Scientist: The target is a peptidase A2 domain-containing protein from Chloroflexota: MSTYDTTYDPPAPVLDVTVTSVVNRRRSLRALLDTGSDITAIPHSLMERLQLYPIGRLQLEDVEATTRMVLTYAVQLTIGDLSIPRLEVILTGLDFAVIGRDVLNRLYLLLNGPELDFHLETTPFLSPKDPNVD

The starting nanobody, numbered sequentially, is: EVQLVESGGGLVQPGGSLRLSCAASGFTFKNYYDSWVRQAPGKGLEWVSYISSDGSYINYADSVKGRFTISRDNSKNTLYLQMNSLRAEDTASYYCAREVIRIIPYVVWGQGTLVTVSS

Modelled complex:
């Protein structure tokens, strides 16, 4: 169980993740869980610290159906118990990472907004009827 | 909104040198990264070099390290690529590209300049 970050207004499901480059440099940073994002983004300030360089490009479509070209970068992402050894990400001008559906679709996410907490797991959540509640 | 125009390509012998220029015009937000990208005939794109807008971060592809130097002159809004010790495998169209950093970034490309390394 993790608590929403109340420094955001409104409060948001944010946790620490670790980003590691192909040259084995790493940084831990705050990451927003965002089901509205197709692809994971990392702060551009990590370019120098992680020695990143572009590995590809892709077209993104916004809500107005306008496409734009962006560059992509290879990183290893560690989020909770999940480690993704090669994740293709984009940059952002934000100072925190945005975890998109490219990552979230590999995880079980429960957002408990009334209590401002969330659960992020690699295994399914157990129900009260499940006899294997260990 | 920003436009990029490359120049300086041409025919050069192996071991020779060329200097490419990329003139930028139009408005650009302050957070951006400029790069040189090349495409050899029949091949995909290869990133050659990167430089931040203030010049503080520079990186090179392994294939060009020690031979190519990226630089910028912000008073002239111009990006450069000095290419030394040229080899036949450096033959390609060379493009400058600018990735403008916003919440969602975008890339602007130049039209390219051809470099041919042949004896």
């Amino acid at each position: 169980m993790s608590t929403y970050d109340t420094t955001y207004d409104p409060p948001a499901p944010v946790l620490d993740v670790t980003v590691t480059s192909v040259v084995n440099r790493r940084r831990s940073l705050r990451a927003l869980l965002d089901t509205g994002s197709d692809i994971t983004a990392i702060p551009h300030s990590l370019m120098e610290r992680l020695q990143l360089y572009p590995i590809g490009r892709l077209q993104l479509e916004d809500v107005e159906a306008t496409t734009r070209m962006v560059l992509t970068y290879a990183v290893q992402l560690t989020i909770g118990d999940l480690s993704i050894p090669r994740l293709e990400v984009i940059l952002t001008g934000l100072d925190f990472a945005v975890i998109g559906r490219d990552v979230l679709n590999r995880l079980y996410l429960l957002l408990n907004g009334p209590e401002l907490d969330f659960h992020l797991e690699t295994t399914p959540f157990l129900s009260p009827k499940d006899p294997n509640v260990d | 909104e920003v436009q990029l125009v490359e120049s300086g390509g041409g025919l050069v012998q192996p071991g020779g040198s060329l200097r490419l220029s990329c003139a930028a015009s139009g408005f650009t937000f302050k957070n951006y990264y400029d790069s040189w990208v090349r495409q050899a005939p029949g091949k995909g794109l290869e990133w050659v070099s990167y430089i931040s807008s203030d010049g503080s971060y520079i990186n090179y592809a392994d294939s060009v390290k020690g031979r190519f130097t990226i630089s910028r002159d912000n008073s002239k809004n111009t990006l450069y690529l000095q290419m030394n010790s040229l080899r036949a495998e450096d033959t390609a169209s060379y493009y400058c590209a600018r990735e403008v950093i916003r919440i969602i970034p975008y890339v602007v490309w130049g039209q390219g300049t051809l470099v041919t390394v042949s004896s």

Colleague: All structures and binding outcomes here are a model's predictions, not measurements.

Scientist: The first step is Y33T with Y50F. The binder's Tyr33 hydrogen-bonds to the target's His44 and lies against Met47; its Tyr50 bonds to the target's Tyr73 and contacts Met47 and Pro54.

Colleague: The modelled interface deteriorates sharply. Both replacements still reach Met47, but those hydrogen bonds vanish, plausibly because threonine is short and phenylalanine lacks a hydroxyl. The start remains the incumbent.

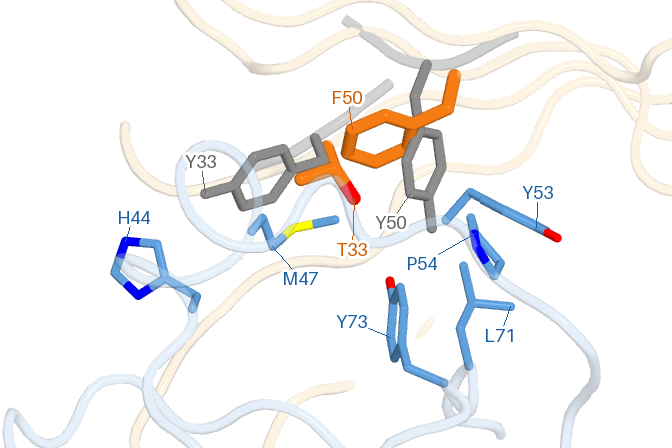
Y33T and Y50F near target His44, Met47 and Tyr73, with old side chains gray, new ones orange and target residues blue. These views use one predicted model apiece and draw its polar contacts as dashes; the text goes by what most predictions agree on, which may be fewer bonds.

Scientist: What about Y33L, S56L and I103L? Besides Tyr33, these replace Ser56, which grazes target Glu48, and CDR3's Ile103, which contacts target Leu94 and makes a backbone bond to Thr92.

Colleague: That is a far poorer predicted binder, with no reliable placement. Leucine cannot supply Tyr33's hydrogen bonds, though any of the three could be responsible.

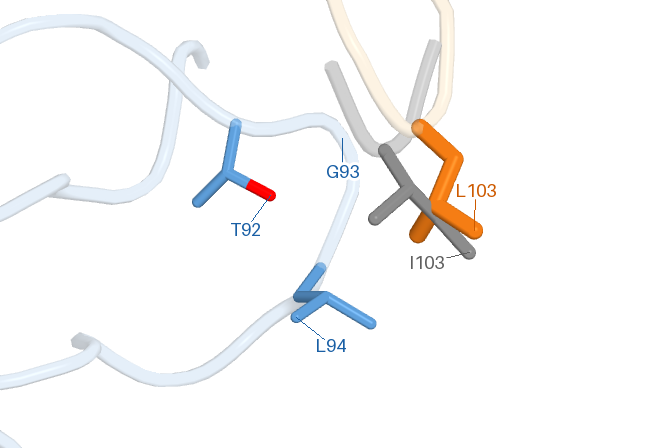
I103L beside target Thr92, Gly93 and Leu94.

Scientist: And N31D, E99S and Y106R? Asn31 rests on target His44, Glu99 bonds to target Tyr73 and Leu71's backbone, and Tyr106 lies against target Arg68.

Colleague: It underperforms badly in silico and finds no convincing position. Serine may fall short of Glu99's partners, and arginine could repel Arg68.

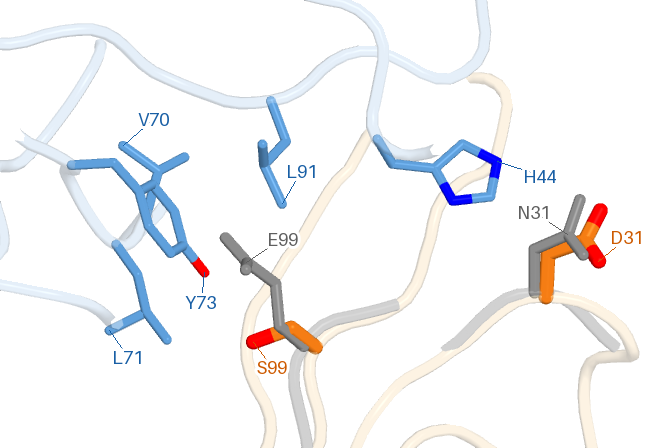
E99S and N31D laid onto the earlier pose, near target His44, Leu71 and Tyr73.

Scientist: Next, I101L, R102I and V107I, all in CDR3. Ile101 contacts target His44 and Leu91. Arg102 and Val107 pair backbones with target Gly93 and Met69 respectively, and Val107 also touches Val70 and Leu71.

Colleague: The model makes it much less likely to bind and cannot place it confidently. Two changes are conservative, so exact shape may matter, but none is isolated.

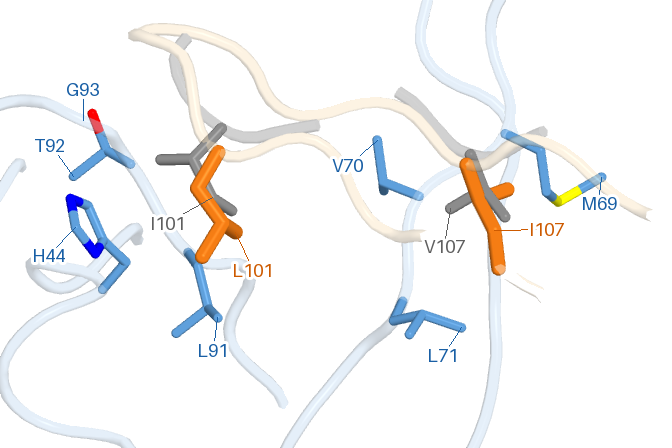
V107I and I101L near target Met69, Leu71 and Leu91.

Scientist: S56V with P105K? Ser56 is peripheral, while Pro105 nestles against target Val70 and Leu91.

Colleague: The pair is expected to reduce affinity greatly, and the binding geometry becomes uncertain. A flexible, charged lysine probably suits that hydrophobic patch poorly.

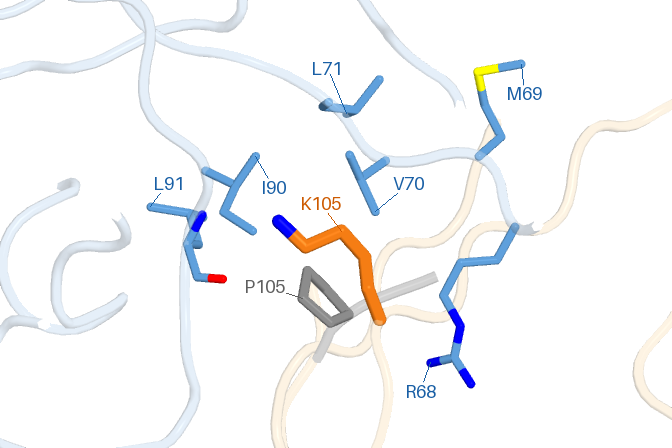
P105K laid onto the earlier pose, near target Val70 and Leu91.

Scientist: How about N31G and I103V, trimming residues against target His44 and Leu94?

Colleague: This is a poorer predicted binder. Valine keeps isoleucine's contacts, while glycine loses His44, which may be the cost.

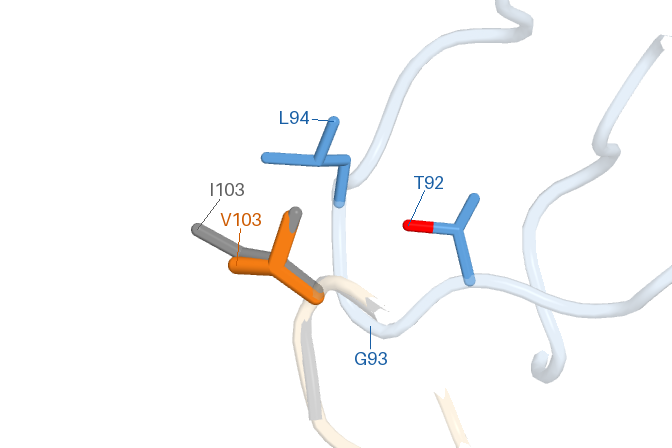
I103V beside target Thr92 and Leu94.

Scientist: Then Y57E with P105Y? Tyr57, in CDR2, covers target Met47 and Glu48 and bonds to Leu52's backbone; Pro105 meets target Val70 and Leu91.

Colleague: The modelled interface deteriorates severely, leaving no dependable pose. Glutamate could repel Glu48, and tyrosine may overfill the proline's space.

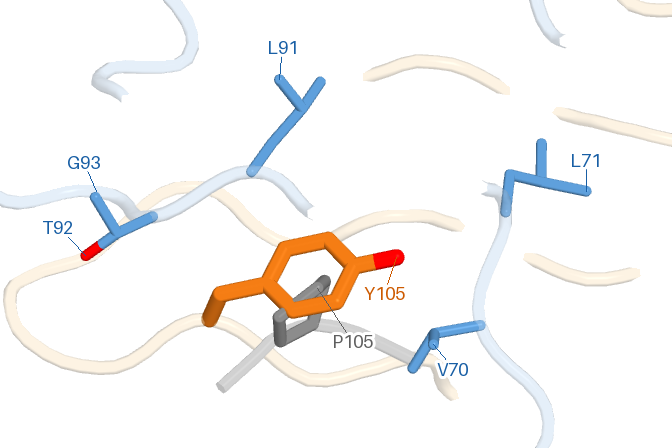
P105Y near target Val70 and Leu91.

Scientist: What of Y33R, N59D and Y106F? The tyrosines contact target His44 and Arg68 respectively, and Asn59 brushes the target loop from Gln51 to Tyr53.

Colleague: By the model, it is far less likely to bind. Without a trustworthy pose, I can only suspect the loss of Tyr33's ring.

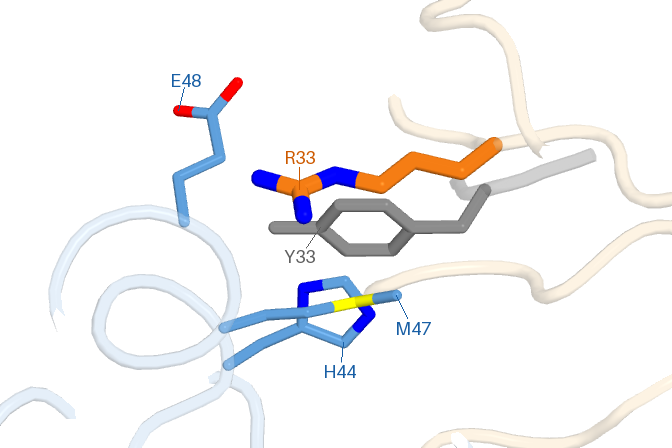
Y33R near target His44, Met47 and Glu48.

Scientist: Now F29E, S35I and R102K. Phe29 and Ser35, in CDR1, make no lasting target contact; Arg102 bonds to target Gly93 through its backbone.

Colleague: It outperforms in silico and becomes the incumbent, carrying all three changes forward. Lys102 keeps the bond, Glu29 makes no steady contact, and Ile35 grazes target Pro54 and Leu71. The binder's Tyr50 gains a bond to target Leu52, while Tyr33 loses some contact with His44. Isoleucine may fill space at the interface's edge, but credit stays shared.

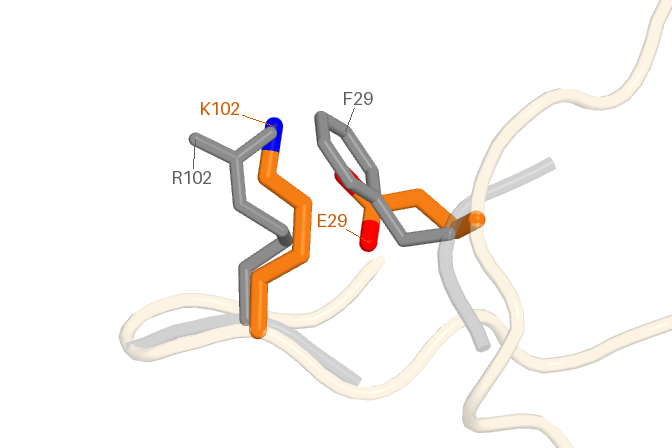
R102K and F29E, with no target residue close enough to draw.

Scientist: On that background, E99F with P105F? These replace the hydrogen-bonding partner of target Leu71 and Tyr73, and the proline against Val70 and Leu91.

Colleague: That is expected to reduce affinity steeply, and no clear pose emerges. Phenylalanine cannot make glutamate's bonds, and two large rings may crowd the target's strands.

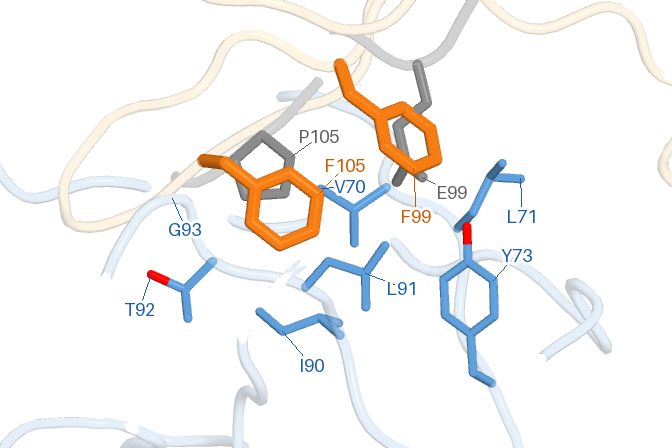
P105F and E99F near target Val70, Tyr73 and Leu91.

Scientist: What about N31R, Y33Q and Y50D? Asn31 now bonds to target His44 and Tyr33 to its backbone, while Tyr50 spans target Met47 and Leu52 through Pro54.

Colleague: The modelled interface deteriorates. Gln33 bonds to His44, but Arg31 leaves it, Asp50 makes only glancing contacts, and CDR3 loses some packing on target Leu91 and Val70. Looser packing may explain it, without singling out one change.

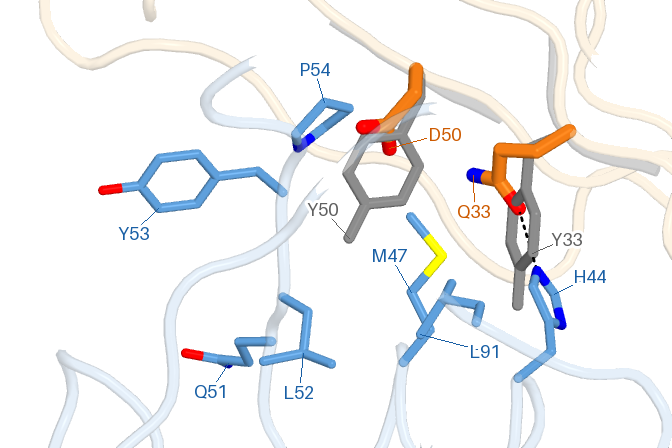
Y50D and Y33Q near target His44, Met47 and Pro54.

Scientist: Y57H with V107Y? Tyr57 now rests on target Glu48, and Val107 runs along target Met69 to Leu71.

Colleague: A much poorer predicted binder results. His57 bonds to Glu48 and Tyr107 reaches target Arg57, yet the binder's Glu99 loses its Leu71 bond and Ile101 leaves Leu91. The bulkier residue at 107 may displace CDR3.

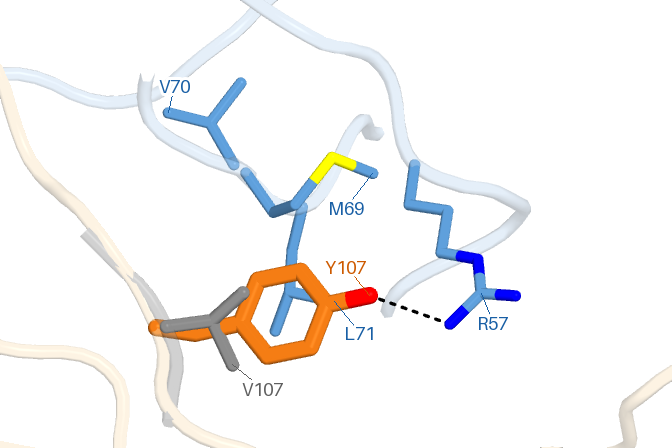
V107Y near target Arg57, Met69 and Leu71.

Scientist: And E29F with S56G, where neither current residue steadily touches the target?

Colleague: It underperforms in silico. Gly56 skims target Glu48, and Tyr33 loses its bond to target His44's backbone. The effect may be indirect, through loop shape.

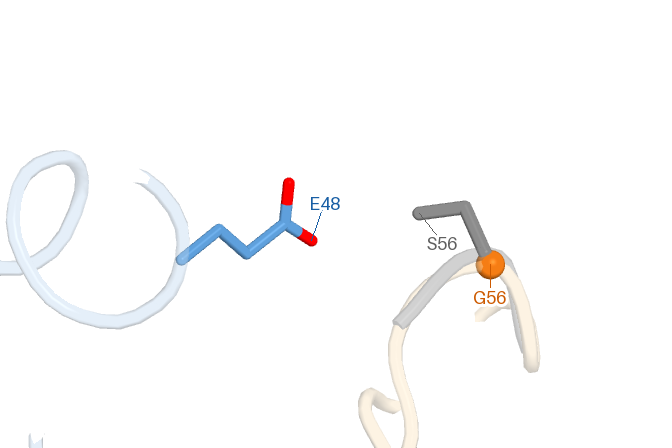
S56G beside target Glu48.

Scientist: Next, Y33T with I35V, shrinking the residues by target His44 and Met47, and by Pro54 and Leu71?

Colleague: The model rates it less likely to bind. Thr33 bonds to His44 and Val35 keeps the light contacts, but the binder's Ile101 slips off Leu91. Smaller residues may support CDR3 less well.

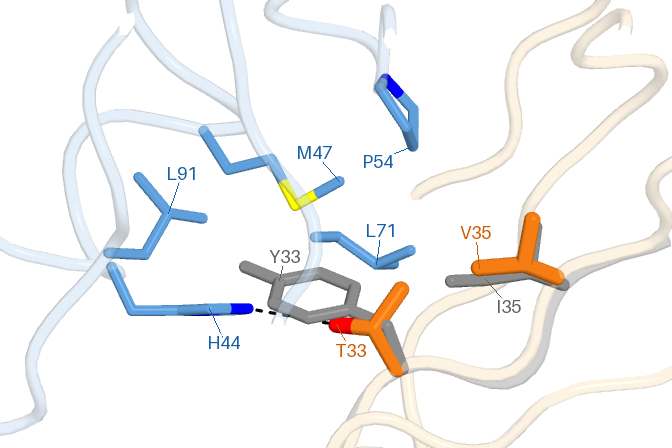
Y33T and I35V near target His44, Pro54 and Leu91.

Scientist: I101V with K102V? Ile101 touches target His44 and Leu91, and Lys102 pairs backbones with Gly93.

Colleague: Predicted binding is about unchanged, so the incumbent stays. Val102 keeps the backbone bond, which needs no particular side chain. Val101 loses Leu91, perhaps offset by Tyr33's new contacts with target Glu48.

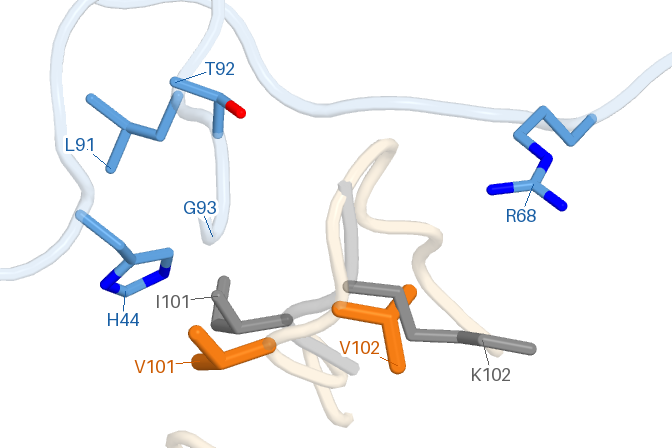
I101V and K102V near target His44, Leu91 and Gly93.

Scientist: Then Y57A with I101Q, replacing the ring on target Glu48 and the isoleucine between His44 and Leu91?

Colleague: The modelled interface deteriorates substantially. Ala57 still touches Glu48 and Gln101 bonds to His44, but the Leu91 contact goes and Tyr50 loses packing. Valine also lost Leu91 at no net cost, so glutamine's polarity or the missing ring seems a likelier cause.

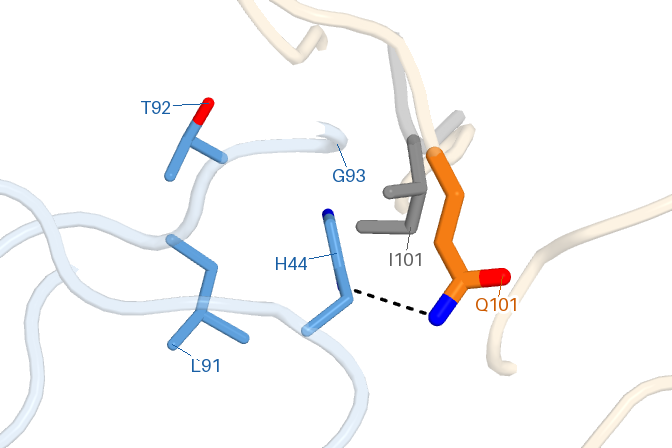
I101Q near target His44 and Leu91.

Scientist: What about N31D, D54S and K102G? Asn31 bonds to target His44, CDR2's Asp54 has no stable target contact, and Lys102 pairs with target Gly93.

Colleague: It performs much like the incumbent in silico and is not kept. Asp31 loses His44, while even glycine preserves the Gly93 bond, suggesting that the side chain at 102 is dispensable.

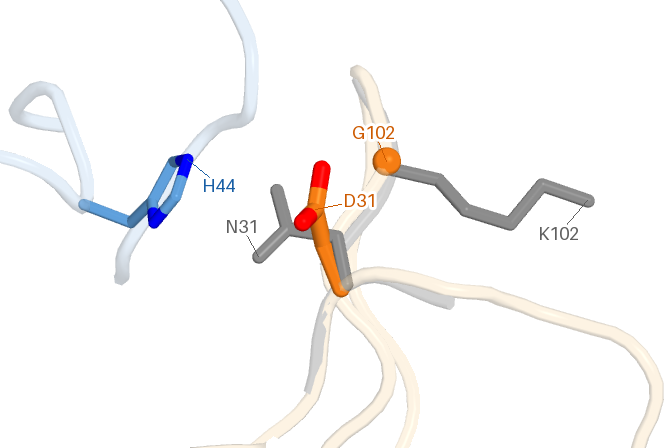
K102G and N31D, with target His44.

Scientist: And N31L with Y50D? That replaces the asparagine bonded to target His44 and the tyrosine spanning target Met47 to Pro54.

Colleague: This is a better predicted binder, and both changes are kept. Leu31 lies against His44, Asp50 only brushes Pro54, and Tyr33 trades its bond to His44's backbone for bonds to the His44 side chain and Glu48. Removing the ring at 50 may let Tyr33 settle against that helix. Y50D also appeared in a poorer design lacking Tyr33, so its effect may depend on its neighbors.

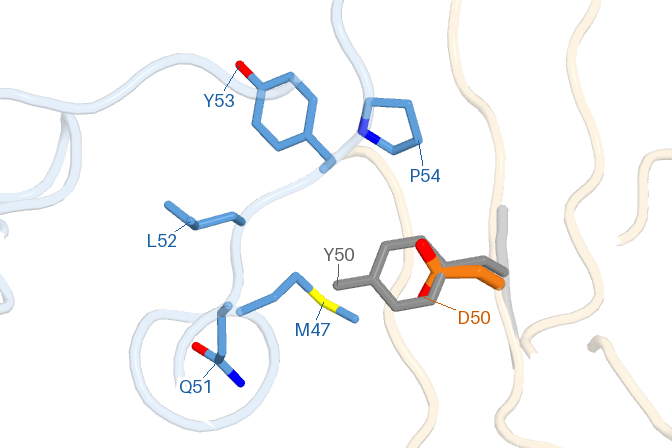
Y50D near target Met47, Leu52 and Pro54.

Scientist: Which design is best overall?

Colleague: That one, combining F29E, N31L, S35I, Y50D and R102K. It is a far better predicted binder than the start, with a confidently modelled interface: EVQLVESGGGLVQPGGSLRLSCAASGFTEKLYYDIWVRQAPGKGLEWVSDISSDGSYINYADSVKGRFTISRDNSKNTLYLQMNSLRAEDTASYYCAREVIKIIPYVVWGQGTLVTVSS

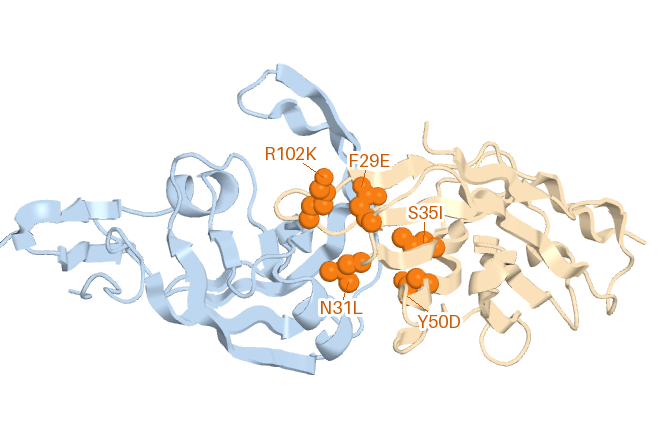
The final complex, with the target pale blue, the binder pale orange and changed side chains as orange spheres.

Scientist: So what does this target want?

Colleague: The predictions favor a CDR3 that makes backbone bonds to target Arg68, Met69, Thr92 and Gly93. They favor compact hydrophobic residues at binder positions 101, 103, 105 and 107, and Glu99 bonding to target Leu71 and Tyr73. Against the target helix bearing His44, Met47 and Glu48, they favor Tyr33 and Tyr57, with Leu31 alongside. Position 102 accepts several side chains, and 50 need not be aromatic.

Avoid replacing Tyr33 or Glu99, adding bulk at 105 or 107, or putting polar groups on the hydrophobic patch at target Val70 and Leu91. Every step combined changes, so these preferences remain inferences.